User: The target is a DUF732 domain-containing protein from Mycobacterium sp. 1465703.0.

Target sequence: MEYVYDVMVRRHYNFANPDEAVKYGYGICDNLRGNASYAQIMGDVKRDVMPNDEFAANYLVSYAVNLLCPAQIWQLRNSAAGYQPPAQ

Starting binder: MSKLEKLIAEIKEKLAEAEKKPGGIDKTIINELKPLLIRIQASFSNVQVTTIAQSMLIILDAGENNPGSVKISDLKKLLAELEEAEASQ

Predicted complex (target, then binder):
Amino acid sequence: MEYVYDVMVRRHYNFANPDEAVKYGYGICDNLRGNASYAQIMGDVKRDVMPNDEFAANYLVSYAVNLLCPAQIWQLRNSAAGYQPPAQ
Amino acid sequence: MSKLEKLIAEIKEKLAEAEKKPGGIDKTIINELKPLLIRIQASFSNVQVTTIAQSMLIILDAGENNPGSVKISDLKKLLAELEEAEASQ
Repeated sequence: MEYVYDVMVRRHYNFANPDEAVKYGYGICDNLRGNASYAQIMGDVKRDVMPNDEFAANYLVSYAVNLLCPAQIWQLRNSAAGYQPPAQ
Repeated sequence: MSKLEKLIAEIKEKLAEAEKKPGGIDKTIINELKPLLIRIQASFSNVQVTTIAQSMLIILDAGENNPGSVKISDLKKLLAELEEAEASQ
């Protein structure tokens, strides 16, 4: 699966194994379908995977939505409008 | 020169202009960059290309009302990856 290769091999995100990476990625999709905003998803990713790294978190979210649930790309982007990263 | 190469070159010029400004990226530059990235998403099916463009668009969307929050360095890193993806097609 291209998603697993991109997040575990190319980007070295800290997933224990491919199944955990896949579950997490579809978890982002499920939350988005449940009306979670970009801000909420970013907060979750920074807590779960990479604290205080806005760039890496955004890139993981982008990979998950584009590869696992592309129908929701516009929903993700619309909820990003006006997002302000936490200070520090 | 390919359509993707031309779009990447235009984005690169816009980021270079933004780097010369004391205030960095502003709303004018954001509004000029978005159409180029949307055109990339609409014109190409390569997943690396479209994922990189999406990540850049999200950064620009987040900076719509706070352009000073946009890190040019993040956009430049993504542009370098877009150039790599283009060269690999």

Expert: Every structure and binding effect discussed here is inferred by computation, not observed in an experiment.

User: Is the binder's Q48N mutant an improvement over the starting design?

Expert: No, it's predicted to be on par. Gln48, on binder helix 3, hydrogen bonds to the target's Asp6 and Tyr63. The shorter asparagine only grazes them and Arg10, which suggests those bonds contribute little. The starting design remains the running best.

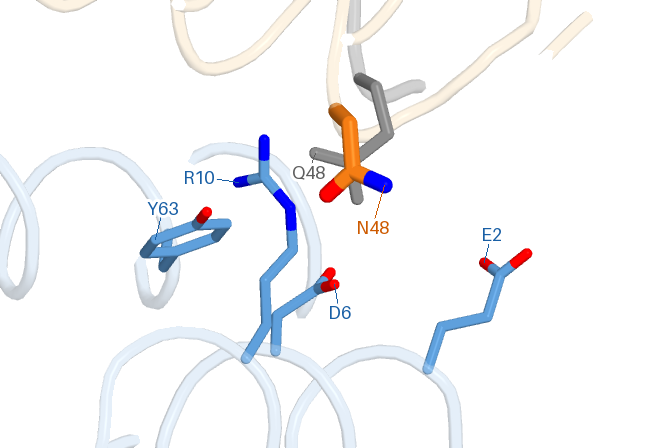
Q48N near target Glu2, Asp6, Arg10 and Tyr63, with the old side chain gray, the new one orange and target residues blue. These views use one predicted model apiece and draw its polar contacts as dashes; the description keeps to bonds found in a majority of the models.

User: How does L57H affect recognition of the target?

Expert: Predicted recognition suffers greatly. Leu57, on binder helix 3, rests against the target's Arg77, and with histidine no reliable binding arrangement emerges. A rigid, polar ring may suit that spot less well than an aliphatic chain. The mutation is dropped.

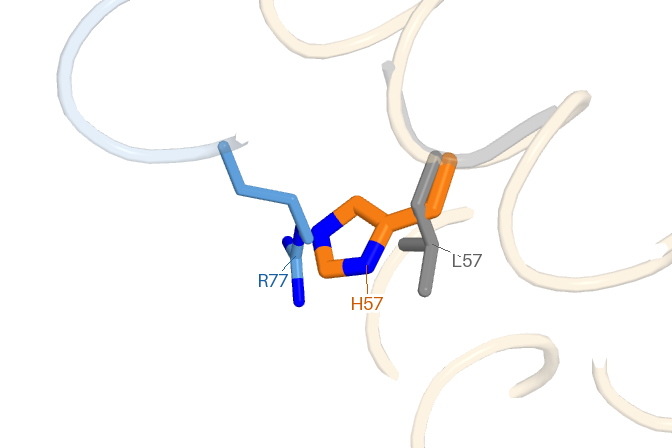
L57H beside target Arg77, overlaid on the earlier design's pose.

User: Does V47A+L57Q+D61E make this a weaker binder?

Expert: Not weaker, just equivalent in the prediction, though it docks differently. On binder helix 3, position 47 moves from the target's Leu67 to Tyr38 and Tyr83. Positions 57 and 61 both leave target Arg77: Gln57 hydrogen bonds to Tyr59, and Glu61 forms salt bridges with Arg10 and Arg11. The new contacts seem only to compensate for the old, and the running best stands.

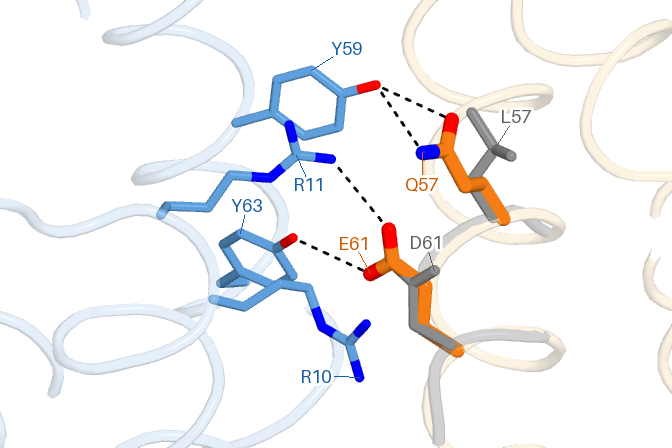
D61E and L57Q with target Arg10, Arg11, Tyr59 and Tyr63, the old binder overlaid on the new pose.

User: Is S55R+D74W+E81H an improvement over the running best?

Expert: No, it's predicted to be a big step backward, with no dependable docking. In the running best, Ser55 on helix 3 hydrogen bonds to target Asn58. On helix 4, Asp74 touches target Phe55, and Glu81 pairs with target Arg11. Crowding or the loss of that charge pair could be responsible, but the mutations can't be separated. None is kept.

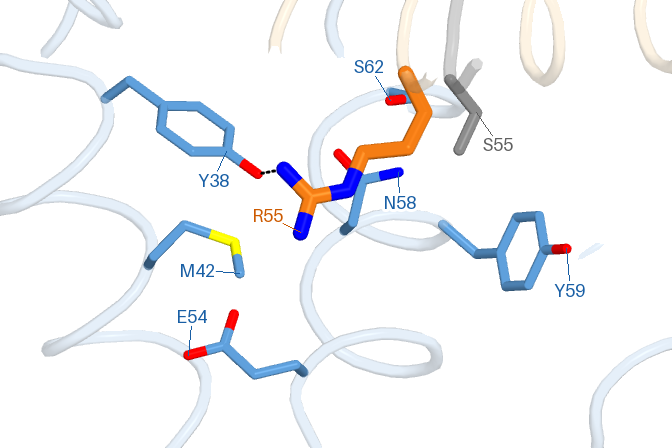
S55R among target Tyr38, Glu54, Asn58, Tyr59 and Ser62.

User: Can you help me understand the effect of Q54R+S55R+K77L on recognition?

Expert: Recognition is expected to suffer badly, and again the complex has no trustworthy model. Before the change, binder Gln54 on helix 3 skims the target's Ser62, Ile73 and Leu76, and binder Lys77 on helix 4 lies against Phe55. This mutant shares S55R with the previous one, hinting that arginine is too large there, though neither isolates it. The running best is unchanged.

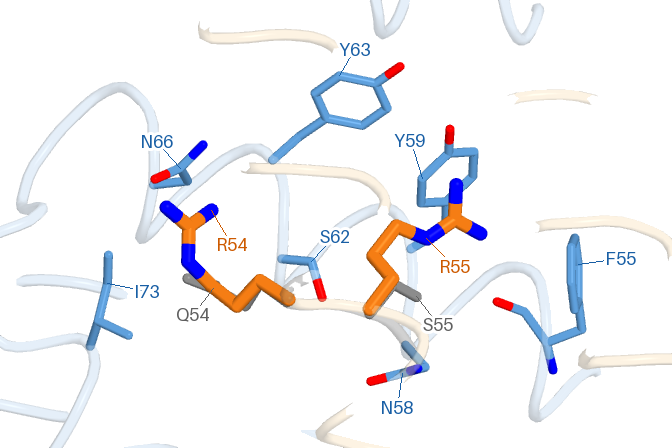
S55R and Q54R near target Asn58, Tyr59, Ser62, Asn66 and Ile73, overlaid on the earlier design's pose.

User: Would L57M weaken binding?

Expert: No, predicted binding is equivalent. Methionine leans on the target's Arg77 just as leucine does. Set beside the histidine result, this suggests that a flexible nonpolar chain suits the contact. The binder keeps Leu57.

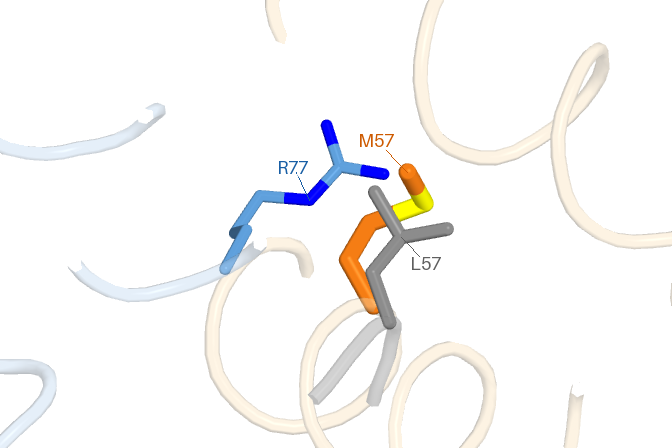
L57M beside target Arg77.

User: Does Q48E+K77E+L78Y improve on the running best?

Expert: Yes, a large predicted improvement. Binder Glu48 forms salt bridges with the target's Arg10 and Arg11 and hydrogen bonds to Tyr59 and Tyr63, despite sitting near the like-charged Asp6. On helix 4, Tyr78 keeps leucine's contacts with target Phe55 and Tyr59 while adding hydrogen bonds to Asn58 and the nearby backbone. Binder Glu77 touches Phe55 as lysine did, and Glu81 loses its hold on Tyr59. The new charge pairs and the tyrosine hydroxyl are both plausible contributors, and all three mutations carry forward.

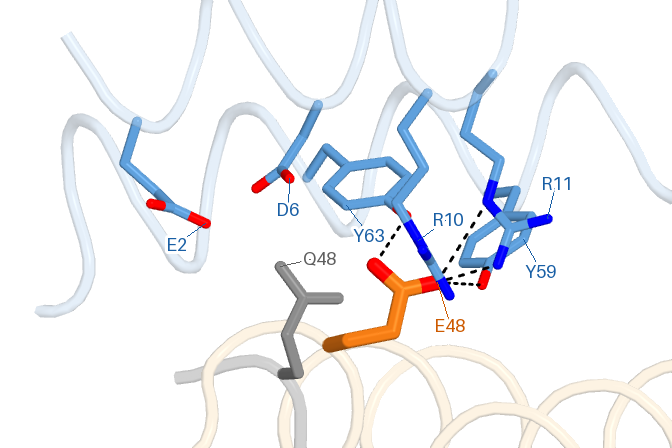
Q48E with target Asp6, Arg10, Arg11, Tyr59 and Tyr63.

User: What does E81D do to recognition of the target?

Expert: Predicted recognition improves greatly. On binder helix 4, Asp81 retains the salt bridge to target Arg11 and restores the hydrogen bond to Tyr59, while binder Glu48 gives up its own bond to that tyrosine. The shorter side chain probably places its carboxylate where it can serve both partners. It joins the running best.

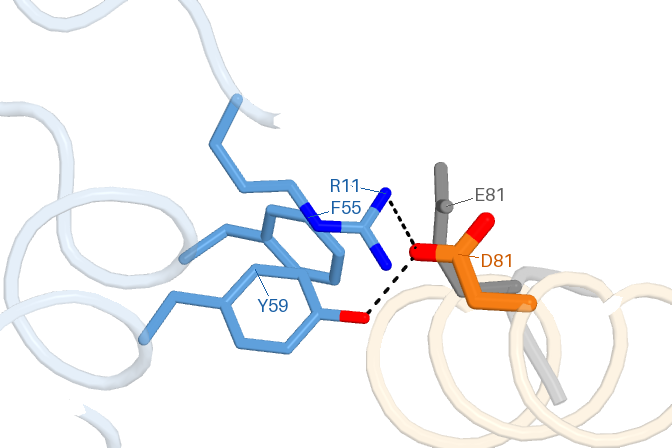
E81D with target Arg11, Phe55 and Tyr59.

User: I was wondering whether I38N makes the binder weaker.

Expert: Not weaker; stronger, in fact, by prediction. Ile38, on binder helix 2, hardly reaches the target's Arg77, whereas asparagine hydrogen bonds to it. An amide oxygen is a natural partner for arginine's charged tip. Binder Ile58 also gains contact with target Arg77 and Ala80. The mutation is kept.

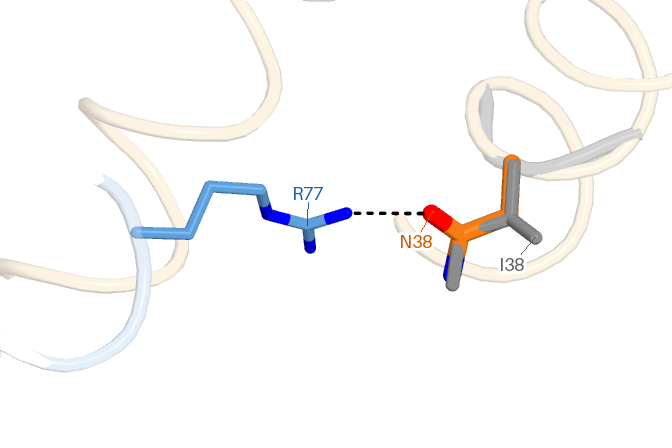
I38N beside target Arg77.

User: Is Q54I+I58A+I59K an improvement over the running best?

Expert: No, the prediction puts it on par. On binder helix 3, position 54 trades the target's Arg77 for Asn66 and Ile73. Ala58 still meets target Tyr38 but loses Leu76, Arg77 and Ala80, while Lys59 gains a salt bridge to target Glu54. Gains and losses may cancel, and none of these carries forward.

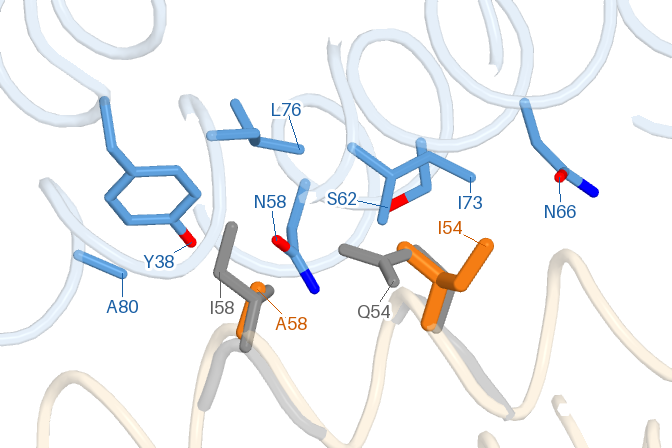
I58A and Q54I with target Tyr38, Asn66, Ile73, Leu76 and Ala80.

User: How is recognition affected by A62L?

Expert: It suffers in the prediction. Ala62, on binder helix 3, sits against the target's Tyr83. Leucine also reaches target Tyr38 and Ala80, but binder Ile58 loses contact with Arg77 and Ala80. The extra bulk may displace its neighbour, so touching more of the target needn't mean fitting better. Alanine stays.

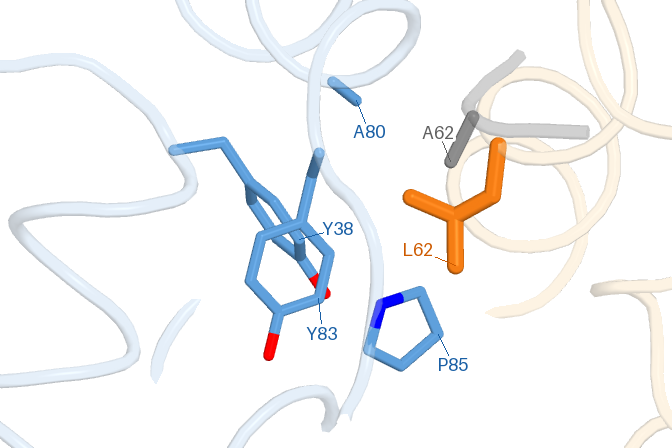
A62L among target Tyr38, Ala80, Tyr83 and Pro85.

User: Does V47Y+E48Y+L57E give a weaker binder?

Expert: Yes, it's predicted to be much weaker, and the binder shifts on the target. Binder Tyr47 moves from target Glu2 to the patch around Tyr38 and Tyr83. Position 48 abandons its salt bridges to Arg10 and Arg11 for contact with Arg77 and Ala81, while binder Glu57 now pairs with Arg11. Hydrogen bonds from binder Asn38 and Thr50 also vanish. The new contacts apparently can't replace the old network, so the mutant is set aside.

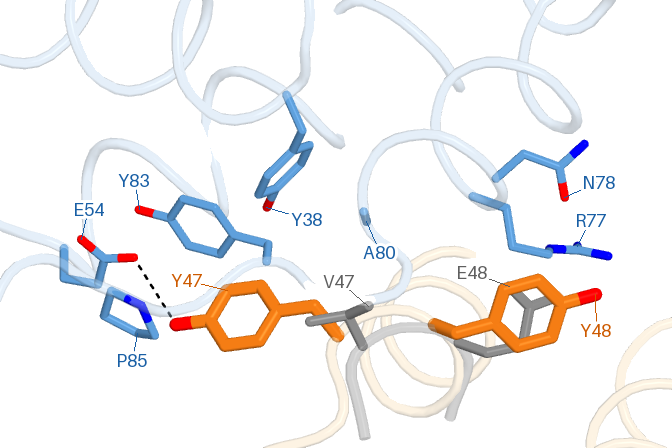
E48Y and V47Y with target Tyr38, Glu54, Arg77 and Tyr83, the old binder overlaid on the new pose.

User: Is S55L+G68I+K71N better than the running best?

Expert: No, it's computed to be far worse. Binder Leu55 keeps a backbone hydrogen bond with target Asn58 and touches Tyr59, but cannot make serine's hydrogen bond to Ser62. In the binder loop after helix 3, position 68 has no lasting target contact either way, and Asn71 loses lysine's contact with target Gln88. A small polar residue may matter at 55, though replacing the flexible glycine could also strain the loop. All three are discarded.

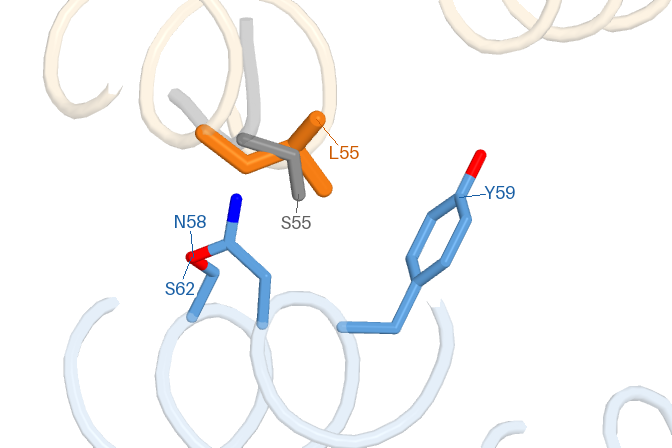
S55L with target Asn58, Tyr59 and Ser62.

User: What is the effect of E48Q+I52V+Y78W on recognition?

Expert: Modelled recognition drops sharply. Binder Gln48 hydrogen bonds to the target's Glu2, Asp6, Arg10 and Tyr63, but the salt bridges are gone. Trp78 still covers target Phe55 and Tyr59 without tyrosine's hydrogen bonds, and Val52, on helix 3, touches Tyr59 as isoleucine did. The lost charge and hydroxyl are the likeliest causes, in unknown shares. The running best holds.

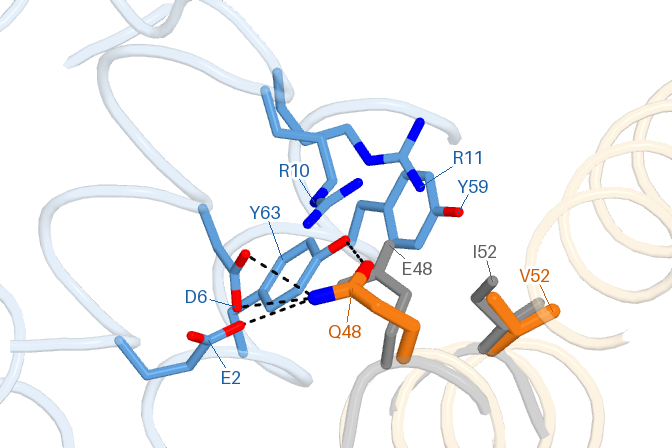
E48Q and I52V with target Glu2, Asp6, Arg10, Arg11, Tyr59 and Tyr63.

User: Might D81S make this a weaker binder?

Expert: Yes, a weaker binder is predicted. Serine only brushes the target's Arg11 and Tyr59, losing both the salt bridge and the hydrogen bond. Together with the glutamate comparison, this suggests binder position 81 needs both negative charge and the right length. Aspartate stays.

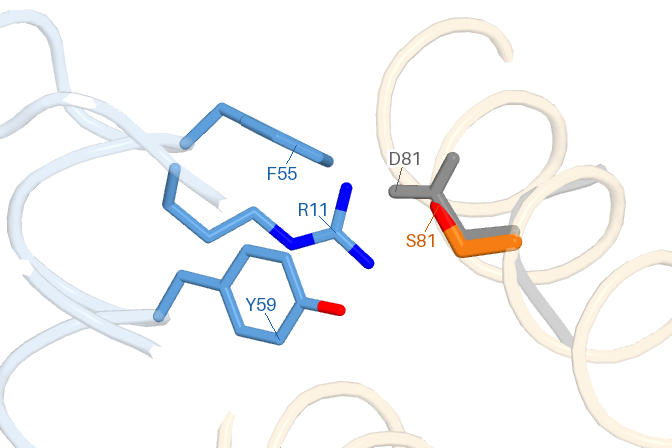
D81S with target Arg11, Phe55 and Tyr59.

User: Is N38I+V47P+Y78L an improvement over the running best?

Expert: No, a large step backward is expected. Two mutations restore starting residues: binder Ile38 loses the hydrogen bond to target Arg77, and Leu78 touches Phe55 and Tyr59 without tyrosine's hydrogen bonds. Binder Pro47 contacts target Glu2 and Leu67, but may disturb helix 3, where Glu48 loses its bond to Tyr63. Any of these could contribute, and none is kept.

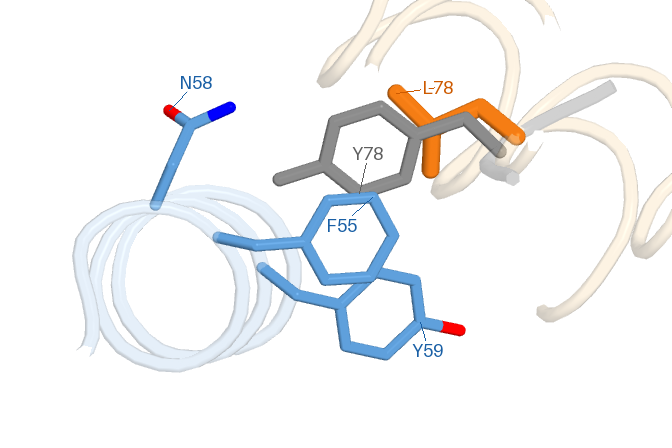
Y78L with target Phe55, Asn58 and Tyr59.

User: Could you explain how T51A affects recognition?

Expert: Predicted recognition suffers greatly. Thr51, on binder helix 3, nestles against the target's Ser62 and Tyr63 and hydrogen bonds to Asn66. Alanine retains only the Tyr63 contact, and binder Glu48 loses its grip on that tyrosine. Threonine's combination of hydroxyl and methyl seems to anchor this stretch, so it stays.

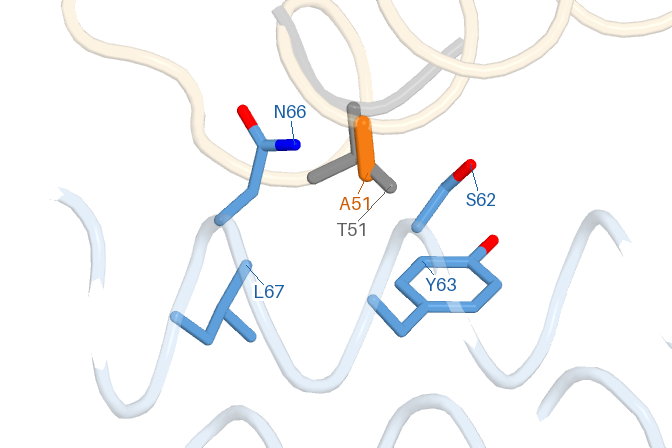
T51A with target Ser62, Tyr63, Asn66 and Leu67.

User: Does Q54L+I58V+S69A weaken the binder?

Expert: No, it's predicted to be stronger. Binder Gln54 lay against the target's Arg77, and leucine extends that contact to Ser62, Asn66 and Ile73. The smaller Val58 keeps target Tyr38 and Leu76 but releases Arg77 and Ala80. In the binder loop, Ala69 meets target Pro85 as serine did. Better nonpolar filling around position 54 is a plausible reason, though no mutation is isolated. This becomes the running best.

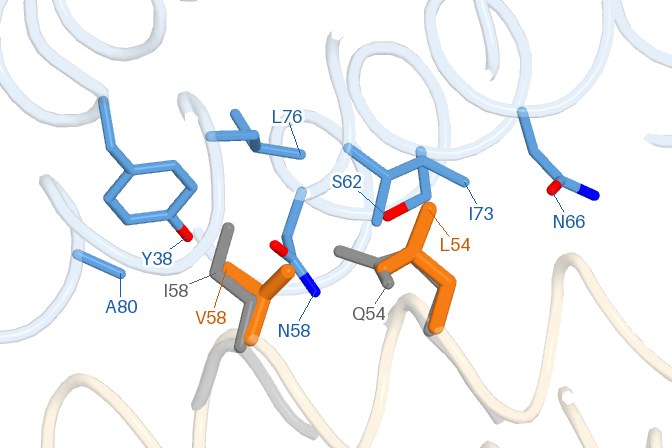
I58V and Q54L with target Tyr38, Ser62, Asn66, Ile73 and Leu76.

User: Which design is best overall, and what does this target want from a binder?

Expert: The best carries I38N+Q48E+Q54L+I58V+S69A+K77E+L78Y+E81D. It has a confidently modelled interface and is predicted to bind far better than the start.

Its sequence is: MSKLEKLIAEIKEKLAEAEKKPGGIDKTIINELKPLLNRIQASFSNVEVTTIALSMLVILDAGENNPGAVKISDLKEYLADLEEAEASQ

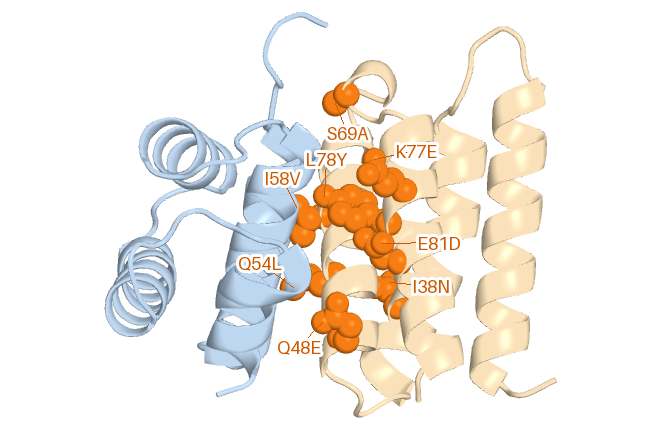
The whole final complex, with the target pale blue, the binder pale orange and side chains that differ from the start as orange spheres.

The predictions favor a binder that engages through helices 3 and 4, with acidic side chains facing the target's Arg10 and Arg11: aspartate at 81 and, judging from combined mutations, glutamate at 48. They favor threonine at binder position 51, beside target Asn66, and asparagine at 38, bonding to target Arg77. That arginine also meets binder Asp61 and a flexible nonpolar residue at 57, either leucine or methionine.

With evidence only from combinations, they favor tyrosine at binder position 78 against target Phe55, Asn58 and Tyr59, and serine at 55. The same caveat applies to leucine at 54 and valine at 58, near target Ile73 and Leu76.

The modelled outcomes argue against histidine at binder position 57, leucine in place of the small Ala62, alanine at 51 and serine at 81. More tentatively, they advise avoiding bulk at 55 and any loss of the charge at 48 or the hydroxyl at 78.